# Mutating a nanobody against a Variovorax HicB family protein

The target was a HicB family protein from Variovorax.

Target sequence: MRHSQKHRGKTIVVHARHREHRHGYAWTYSVEELPAIAGCGITGDDPGAREIALRQAMCAARRAIDQLDEARIPPGGGTPGLAMG

Starting nanobody, numbered sequentially along the chain: QVQLQESGGGLVQAGGSLRLSCAASGNIDSNYSLGWYRQAPGKEREFVAGISSKGTLYADSVKGRFTISRDNAKNTVYLQMNSLKPEDTAVYYCAAYDRREFEFYWGQGTQVTVSS

Co-folded model of the target and the binder:
């Protein structure tokens, strides 16, 4: 499942796929204008897990973009929201 | 299908340098983003540096000290790590992301330890 959204002039692309063996969803994000950055993560099997995965991917992507756009003023931390499965 | 193998990790004194290599097997075209991630004990894996057809990106904590590069003929990505600090100690992972198929591929990791 693919979804896209604009954030601060960047195009976020998120994807969620049901995991083999039926244990939740794997998600990814990328940024079209900054393809060097991407992230991934996993959800459980709870009801609505696919929508949760898409929201998590979108949230992680926005955080990654916000961190890069703040390079003029050093942020206090934060990294792309990459959750390893 | 892409397979990644990291090398070049080790023990180094603070202020020293290391060069990590990531050899890729398989076809890596312009739809792939390649990068380095690291995970210190008790912490989440974090982005270090990435490279794609549109250029490079670095985490703020490594800008000016680390350089990512790619040798397309050797199908290899490098991370030159200069001015190393104890807080750079981590397992470093190479990753490839296929933006067409939405697939991540990971290496096994290489340990970098920076002593005071």
């Amino acid at each position: 499942m693919r979804h896209s959204q604009k954030h601060r002039g960047k195009t976020i692309v998120v994807h969620a796929r049901h995991r083999e063996h039926r244990h939740g969803y794997a998600w990814t994000y990328s940024v079209e204008e900054l393809p060097a950055i991407a992230g991934c993560g996993i959800t459980g099997d709870d009801p609505g897990a696919r929508e949760i995965a898409l929201r998590q991917a979108m949230c992680a992507a926005r955080r990654a973009i916000d961190q890069l756009d703040e390079a003029r003023i050093p942020p206090g931390g934060g990294t792309p929201g990459l959750a390893m499965g | 299908q892409v397979q990644l193998q990291e090398s070049g990790g080790g023990l180094v004194q603070a202020g020293g340098s290391l060069r990590l290599s990531c050899a890729a097997s398989g076809n890596i075209d312009s739809n792939y983003s390649l990068g380095w991630y690291r995970q210190a004990p008790g912490k989440e894996r974090e982005f270090v540096a990435g490279i794609s057809s549109k250029g490079t990106l670095y985490a703020d904590s490594v800008k000016g000290r680390f350089t990512i590069s790619r040798d397309n003929a050797k199908n290899t990505v490098y991370l030159q790590m200069n001015s190393l600090k104890p807080e750079d100690t981590a397992v470093y992972y190479c990753a490839a992301y296929d933006r067409r198929e939405f697939e991540f591929y990971w290496g096994q990791g290489t340990q970098v330890t920076v002593s005071s």

All structures and mutation effects described here came from computation, and none was measured in an experiment.

## CDR3 beside target H15 and R17

The first candidate carried F102->P in the nanobody's CDR3, where the phenylalanine had rested against target R2 and H15. It scored below the starting design, which remained the parent. No reliable binding pose emerged, so the contacts offered no explanation.

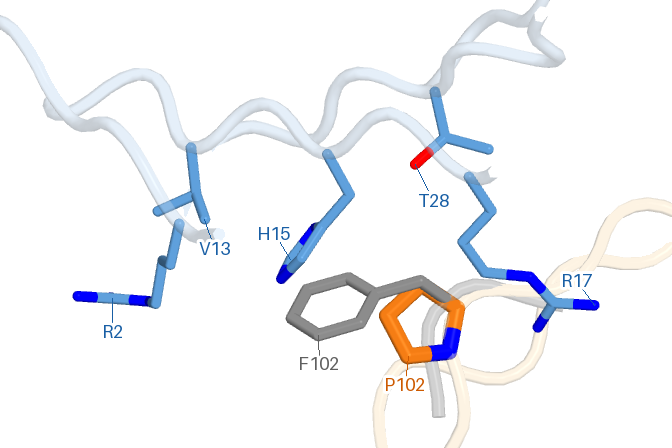
F102->P near target R2, V13, H15, R17 and T28, with the old side chain in gray, the new one in orange and target residues in blue. Only one of the repeated predictions is pictured each time, with dashes for its possible hydrogen bonds; only those that persist from model to model count as bonds in the text.

Next door, E103->L replaced a glutamate that had formed a salt bridge with target R17. This candidate scored above the parent and took its place. The leucine packed against the same arginine, and the nanobody shifted on the target. Arginine has a hydrocarbon stretch beneath its charged tip, and covering it may have been worth more than a salt bridge competing with water.

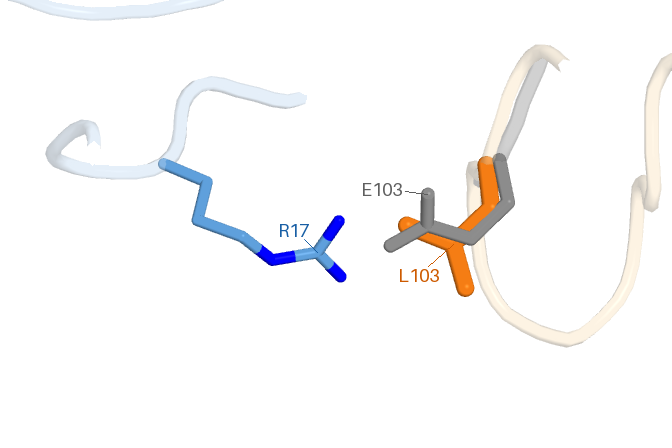
E103->L beside target R17.

With L103 in place, F102->P was tried again. In this parent, F102 touched target R2 and H15 and also made a backbone hydrogen bond to R17. The candidate was expected to be a much weaker binder and was dropped. It could not be placed on the target with confidence, leaving it unclear whether the missing aromatic ring or proline's constrained backbone mattered.

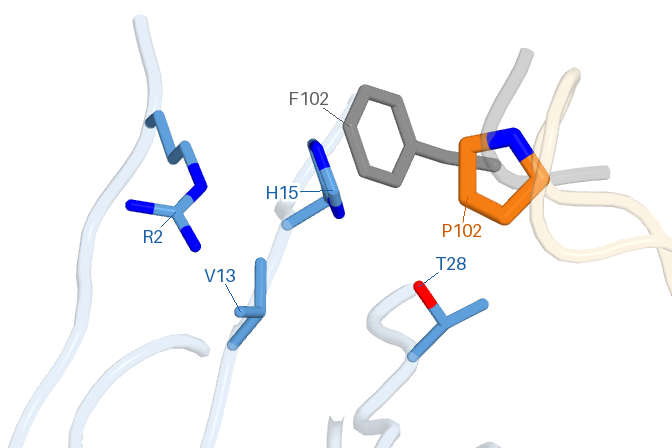
F102->P with target R2, V13, H15 and T28.

## Along target A36 to C40

G50->F put an aromatic ring in CDR2, at a glycine that had only grazed target A36. It scored below the parent and gave no dependable pose. Glycine lets another surface come very close, so there may have been little room for a side chain here.

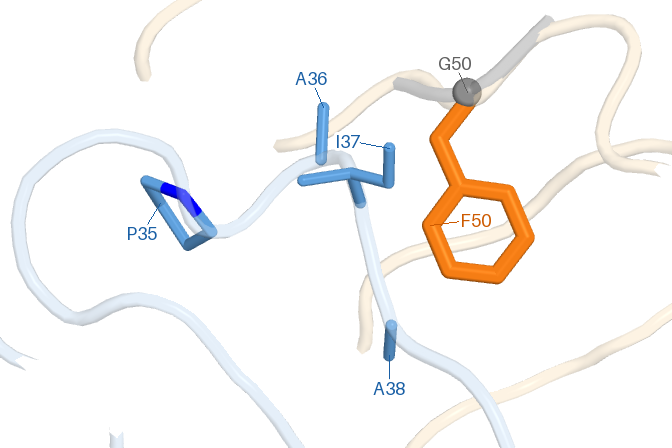
G50->F laid onto the parent's pose, with target P35, A36, I37 and A38.

In CDR3, F104->I changed a residue that had lain across target T28, A38, G39 and C40. A weaker binder was predicted, and F104 stayed. The new pose was uncertain, but small residues such as alanine and glycine leave a shallow surface, which a flat ring probably covered better than a branched chain could.

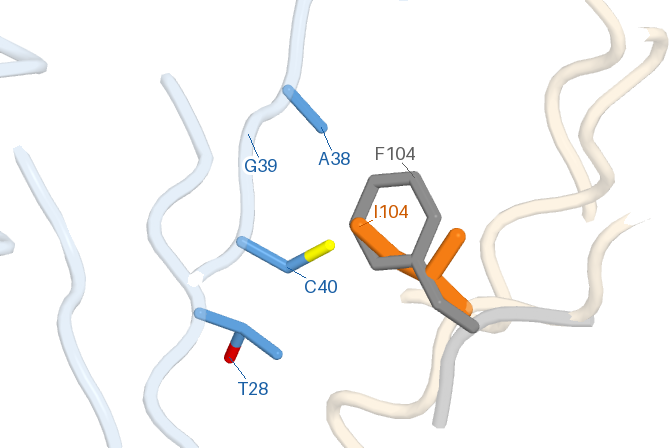
F104->I superimposed on the parent's pose, with target T28, A38, G39 and C40.

## CDR2 near target Q67 and the L34 to I37 loop

The mutation A59->F enlarged a CDR2 residue that had made no consistent contact with the target. The candidate was expected to be a stronger binder and became the parent, now carrying L103 and F59. The ring reached Q67 in a target helix, the pose shifted, and binder L57 gained contact with target L34. The larger side chain probably bridged a gap that alanine could not span, extending the interface.

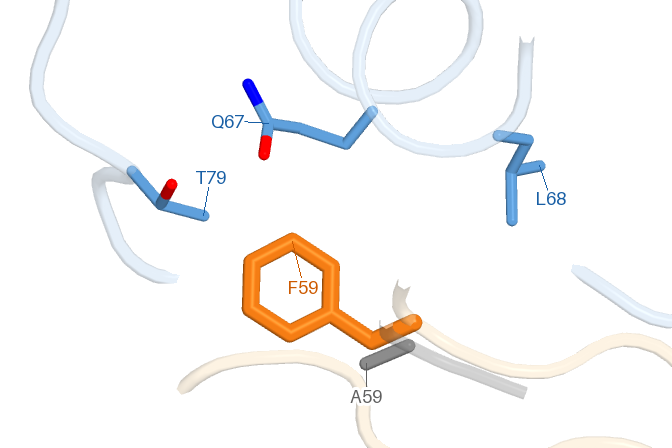
A59->F with target Q67, L68 and T79.

Nearby, L57->P altered a leucine that had nestled against target L34, A36 and I37. It scored level with the parent and was not kept. Proline held on to A36 and I37 but missed L34. Binder K54 gained a hydrogen bond to the backbone of target E32, while binder S52 lost its packing on target P35. These small gains and losses may have cancelled out.

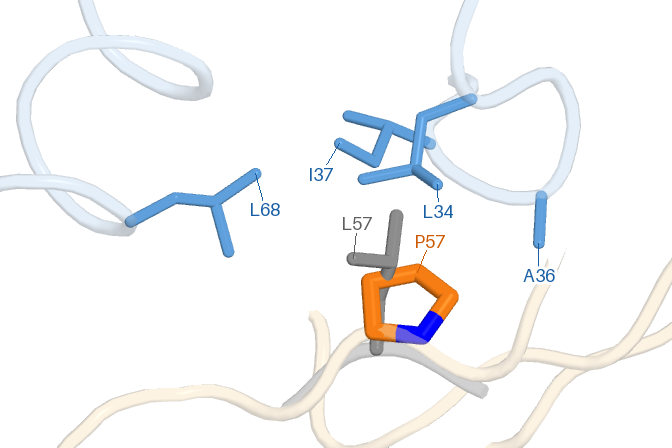
L57->P beside target L34, A36, I37 and L68.

## CDR2 and CDR3 across the target's strands and adjoining loop

F104->D placed a negative charge where the CDR3 ring had covered target T28, A38, G39 and C40. The candidate scored far below the parent, and its position on the target was unresolved. Aspartate is short and costly to pull out of water, and this patch had no positive residue to pair with it, which likely compounded the loss of the ring.

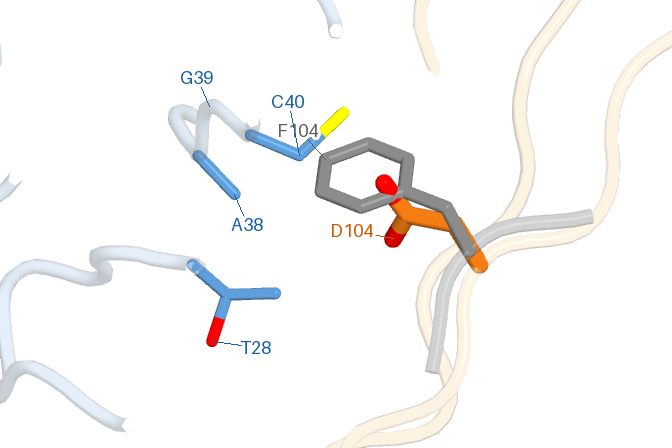
F104->D overlaid on the parent's pose, with target T28, A38, G39 and C40.

In CDR2, K54->H exchanged a lysine that had leaned on target P35. This was expected to be a weaker binder, so the lysine was retained. Histidine also packed on P35, and the contacts therefore did not account for the difference.

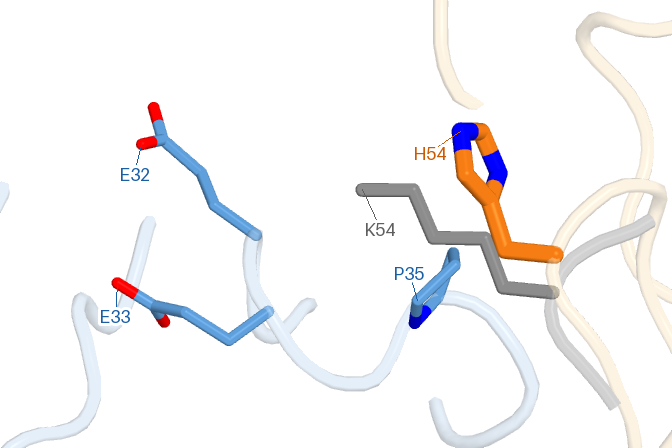
K54->H near target E32, E33 and P35.

L103->I swapped the CDR3 leucine lying against target R17 for its isomer. The candidate scored about the same as the parent, which kept L103. Isoleucine only brushed R17, while Y37 in the binder's framework gained packing on target A38. Either hydrophobic shape seemed acceptable, perhaps because the added contact offset the looser one.

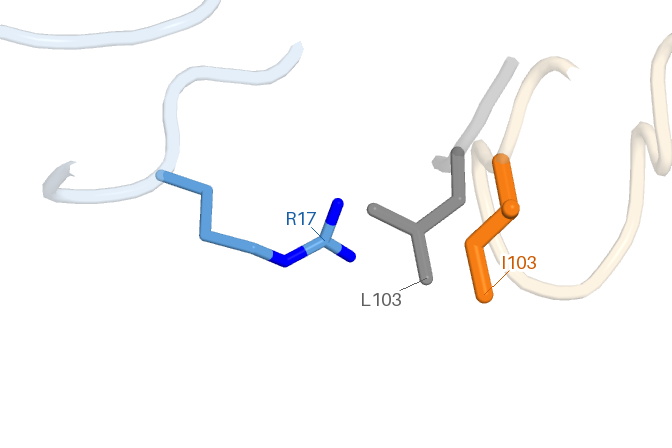
L103->I next to target R17.

G50->L put an aliphatic side chain on the CDR2 glycine at the edge of target A36. It scored far below the parent and yielded no trustworthy pose. Both phenylalanine and leucine had now done worse than glycine, suggesting that bulk at this position crowded the target loop or the nanobody's own neighboring residues.

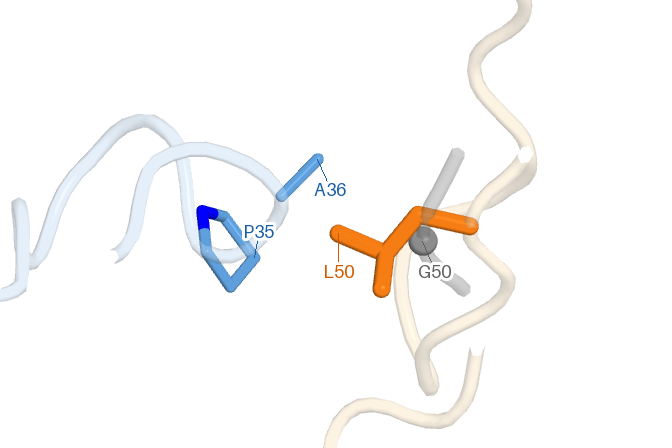
G50->L with target P35 and A36.

The CDR3 mutation Y97->F removed the hydroxyl from a tyrosine that had hydrogen-bonded to target T28 and packed against T28, S30 and A38. The candidate scored above the parent, and F97 was carried forward with F59 and L103. The ring kept its packing partners without the hydrogen bond. A hydroxyl entering an interface must give up its bonds to water, and the bond to T28 may not have repaid that cost.

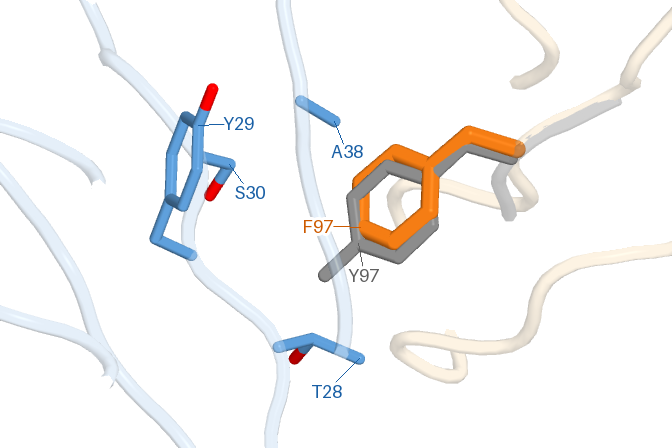
Y97->F with target T28, Y29, S30 and A38.

L57->F introduced a ring where the CDR2 leucine now touched target L34, A36, I37 and L68. A much weaker binder was predicted, and the mutation was discarded. No convincing pose was found. Since the smaller proline had been tolerated, a plausible reading was that phenylalanine was too large for the space among these hydrophobic residues.

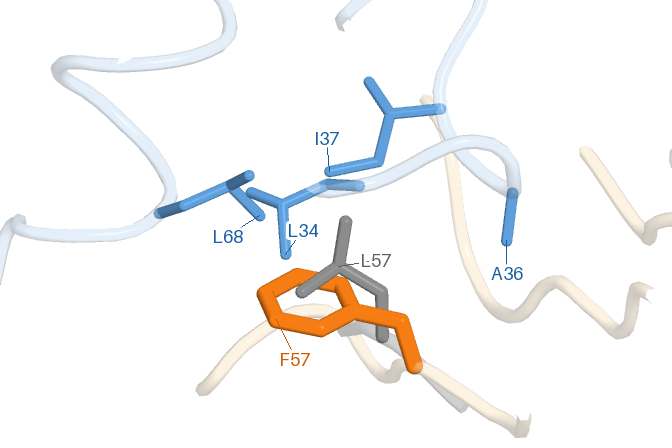
L57->F among target L34, A36, I37 and L68.

R99->N shortened and neutralized a CDR3 arginine that had rested on target P35. This candidate scored far below the parent, and the complex could not be modelled with confidence. Asparagine may have lacked the reach or charge needed to support the surrounding structure, but the P35 contact alone did little to explain so large a drop.

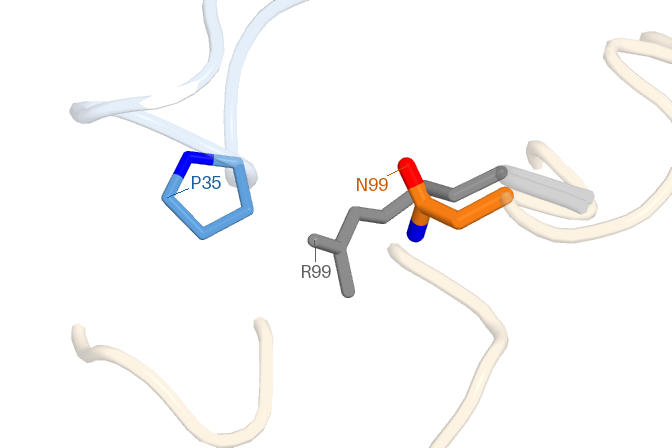
R99->N placed onto the parent's pose, beside target P35.

With F104->L, leucine replaced the CDR3 ring spanning target T28, A38, G39 and C40. The candidate was expected to be a far weaker binder and was set aside. Leucine reached only G39 and C40, and the pose moved. Binder F102 picked up target V13, but binder F97 lost target T28, and a salt bridge between binder D60 and target R72 broke. Together with the isoleucine and aspartate results, this suggested that hydrophobicity alone was insufficient and that the broad ring helped seat the whole nanobody.

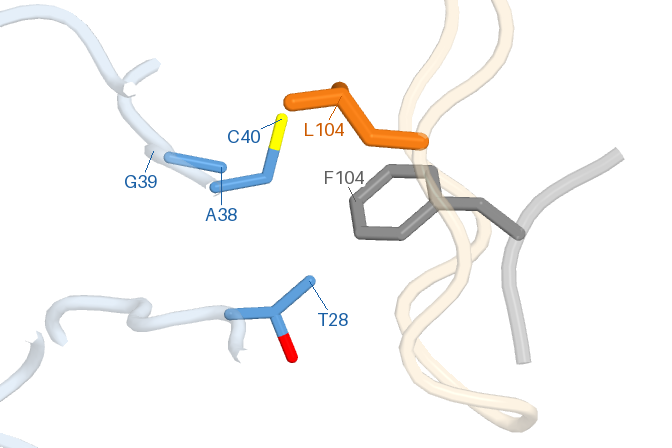
F104->L with target T28, A38, G39 and C40.

## Around target H15 and I37

F102->P was then made in the parent carrying F59, F97 and L103, where F102 still packed on target R2 and H15 and made its backbone hydrogen bond to R17. This time the candidate scored above the parent and replaced it. Proline kept only the H15 contact. Elsewhere, binder L57 reached target I73 and binder Y58 packed on target R72, while binder D60 lost its salt bridge to R72 and binder R99 left target P35.

Proline restricts the backbone, which can help when a loop is already well placed. The parent had acquired F59 and F97 since the previous attempt, and these may have steadied the complex enough for a stiffer CDR3 to pay off. No candidate showed whether one or both were needed.

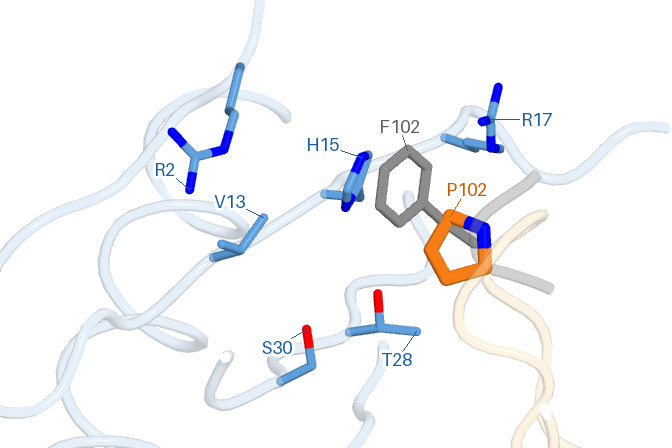
F102->P with target R2, V13, H15, R17, T28 and S30.

L57->V trimmed the CDR2 leucine, which in this parent contacted target L34, A36, I37 and I73. Predicted binding was essentially unchanged, and the parent was kept. Valine preserved the contacts with L34, A36 and I37 and touched L68 in place of I73. As with proline, a compact nonpolar residue appeared sufficient.

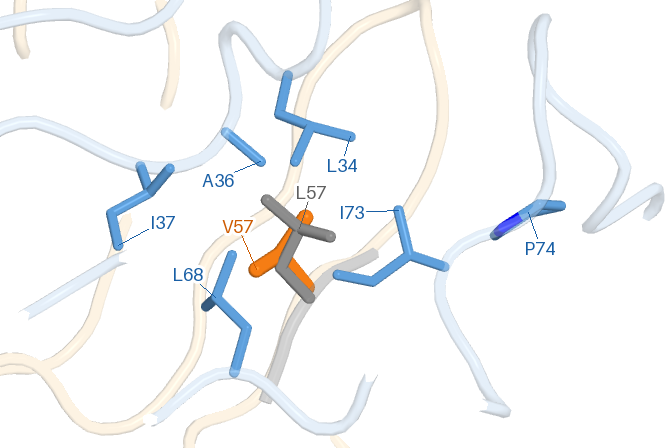
L57->V among target L34, A36, I37, L68, I73 and P74.

## The whole interface

The best design combined A59->F, Y97->F, F102->P and E103->L. It scored far above the starting nanobody, and its interface was predicted with confidence.

Final sequence: QVQLQESGGGLVQAGGSLRLSCAASGNIDSNYSLGWYRQAPGKEREFVAGISSKGTLYFDSVKGRFTISRDNAKNTVYLQMNSLKPEDTAVYYCAAFDRREPLFYWGQGTQVTVSS

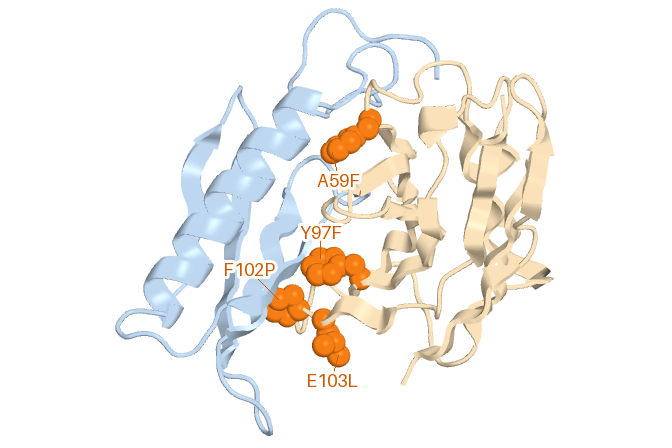
The final complex, with the target in pale blue, the nanobody in pale orange and the side chains that differ from the start as orange spheres.

The predictions favored a binder that covered the target's strands with aromatic rings from CDR3. F97 lay on target T28, S30 and A38, where phenylalanine was preferred to tyrosine. F104 lay on target A38, G39 and C40 and outperformed every replacement tried. Binder position 103 favored leucine over glutamate, with isoleucine about equal to leucine. Proline at 102, against target H15, was favored only in the parent that already held the other three mutations.

In CDR2, the predictions favored phenylalanine at 59, which ultimately reached target A64, Q67 and L68, and a modest nonpolar residue at 57, such as leucine, valine or proline. Hydrogen bonds to the target's backbone surrounded this packing: binder S33 to P35, Y37 to A38, Y58 to D69 and D60 to Q67. Those binder positions were never mutated, so their importance remained untested.

The changes to avoid in the binder, as predicted, were bulk in place of G50, phenylalanine at 57, histidine for K54, asparagine for R99, and an aliphatic or acidic residue in place of the ring at 104.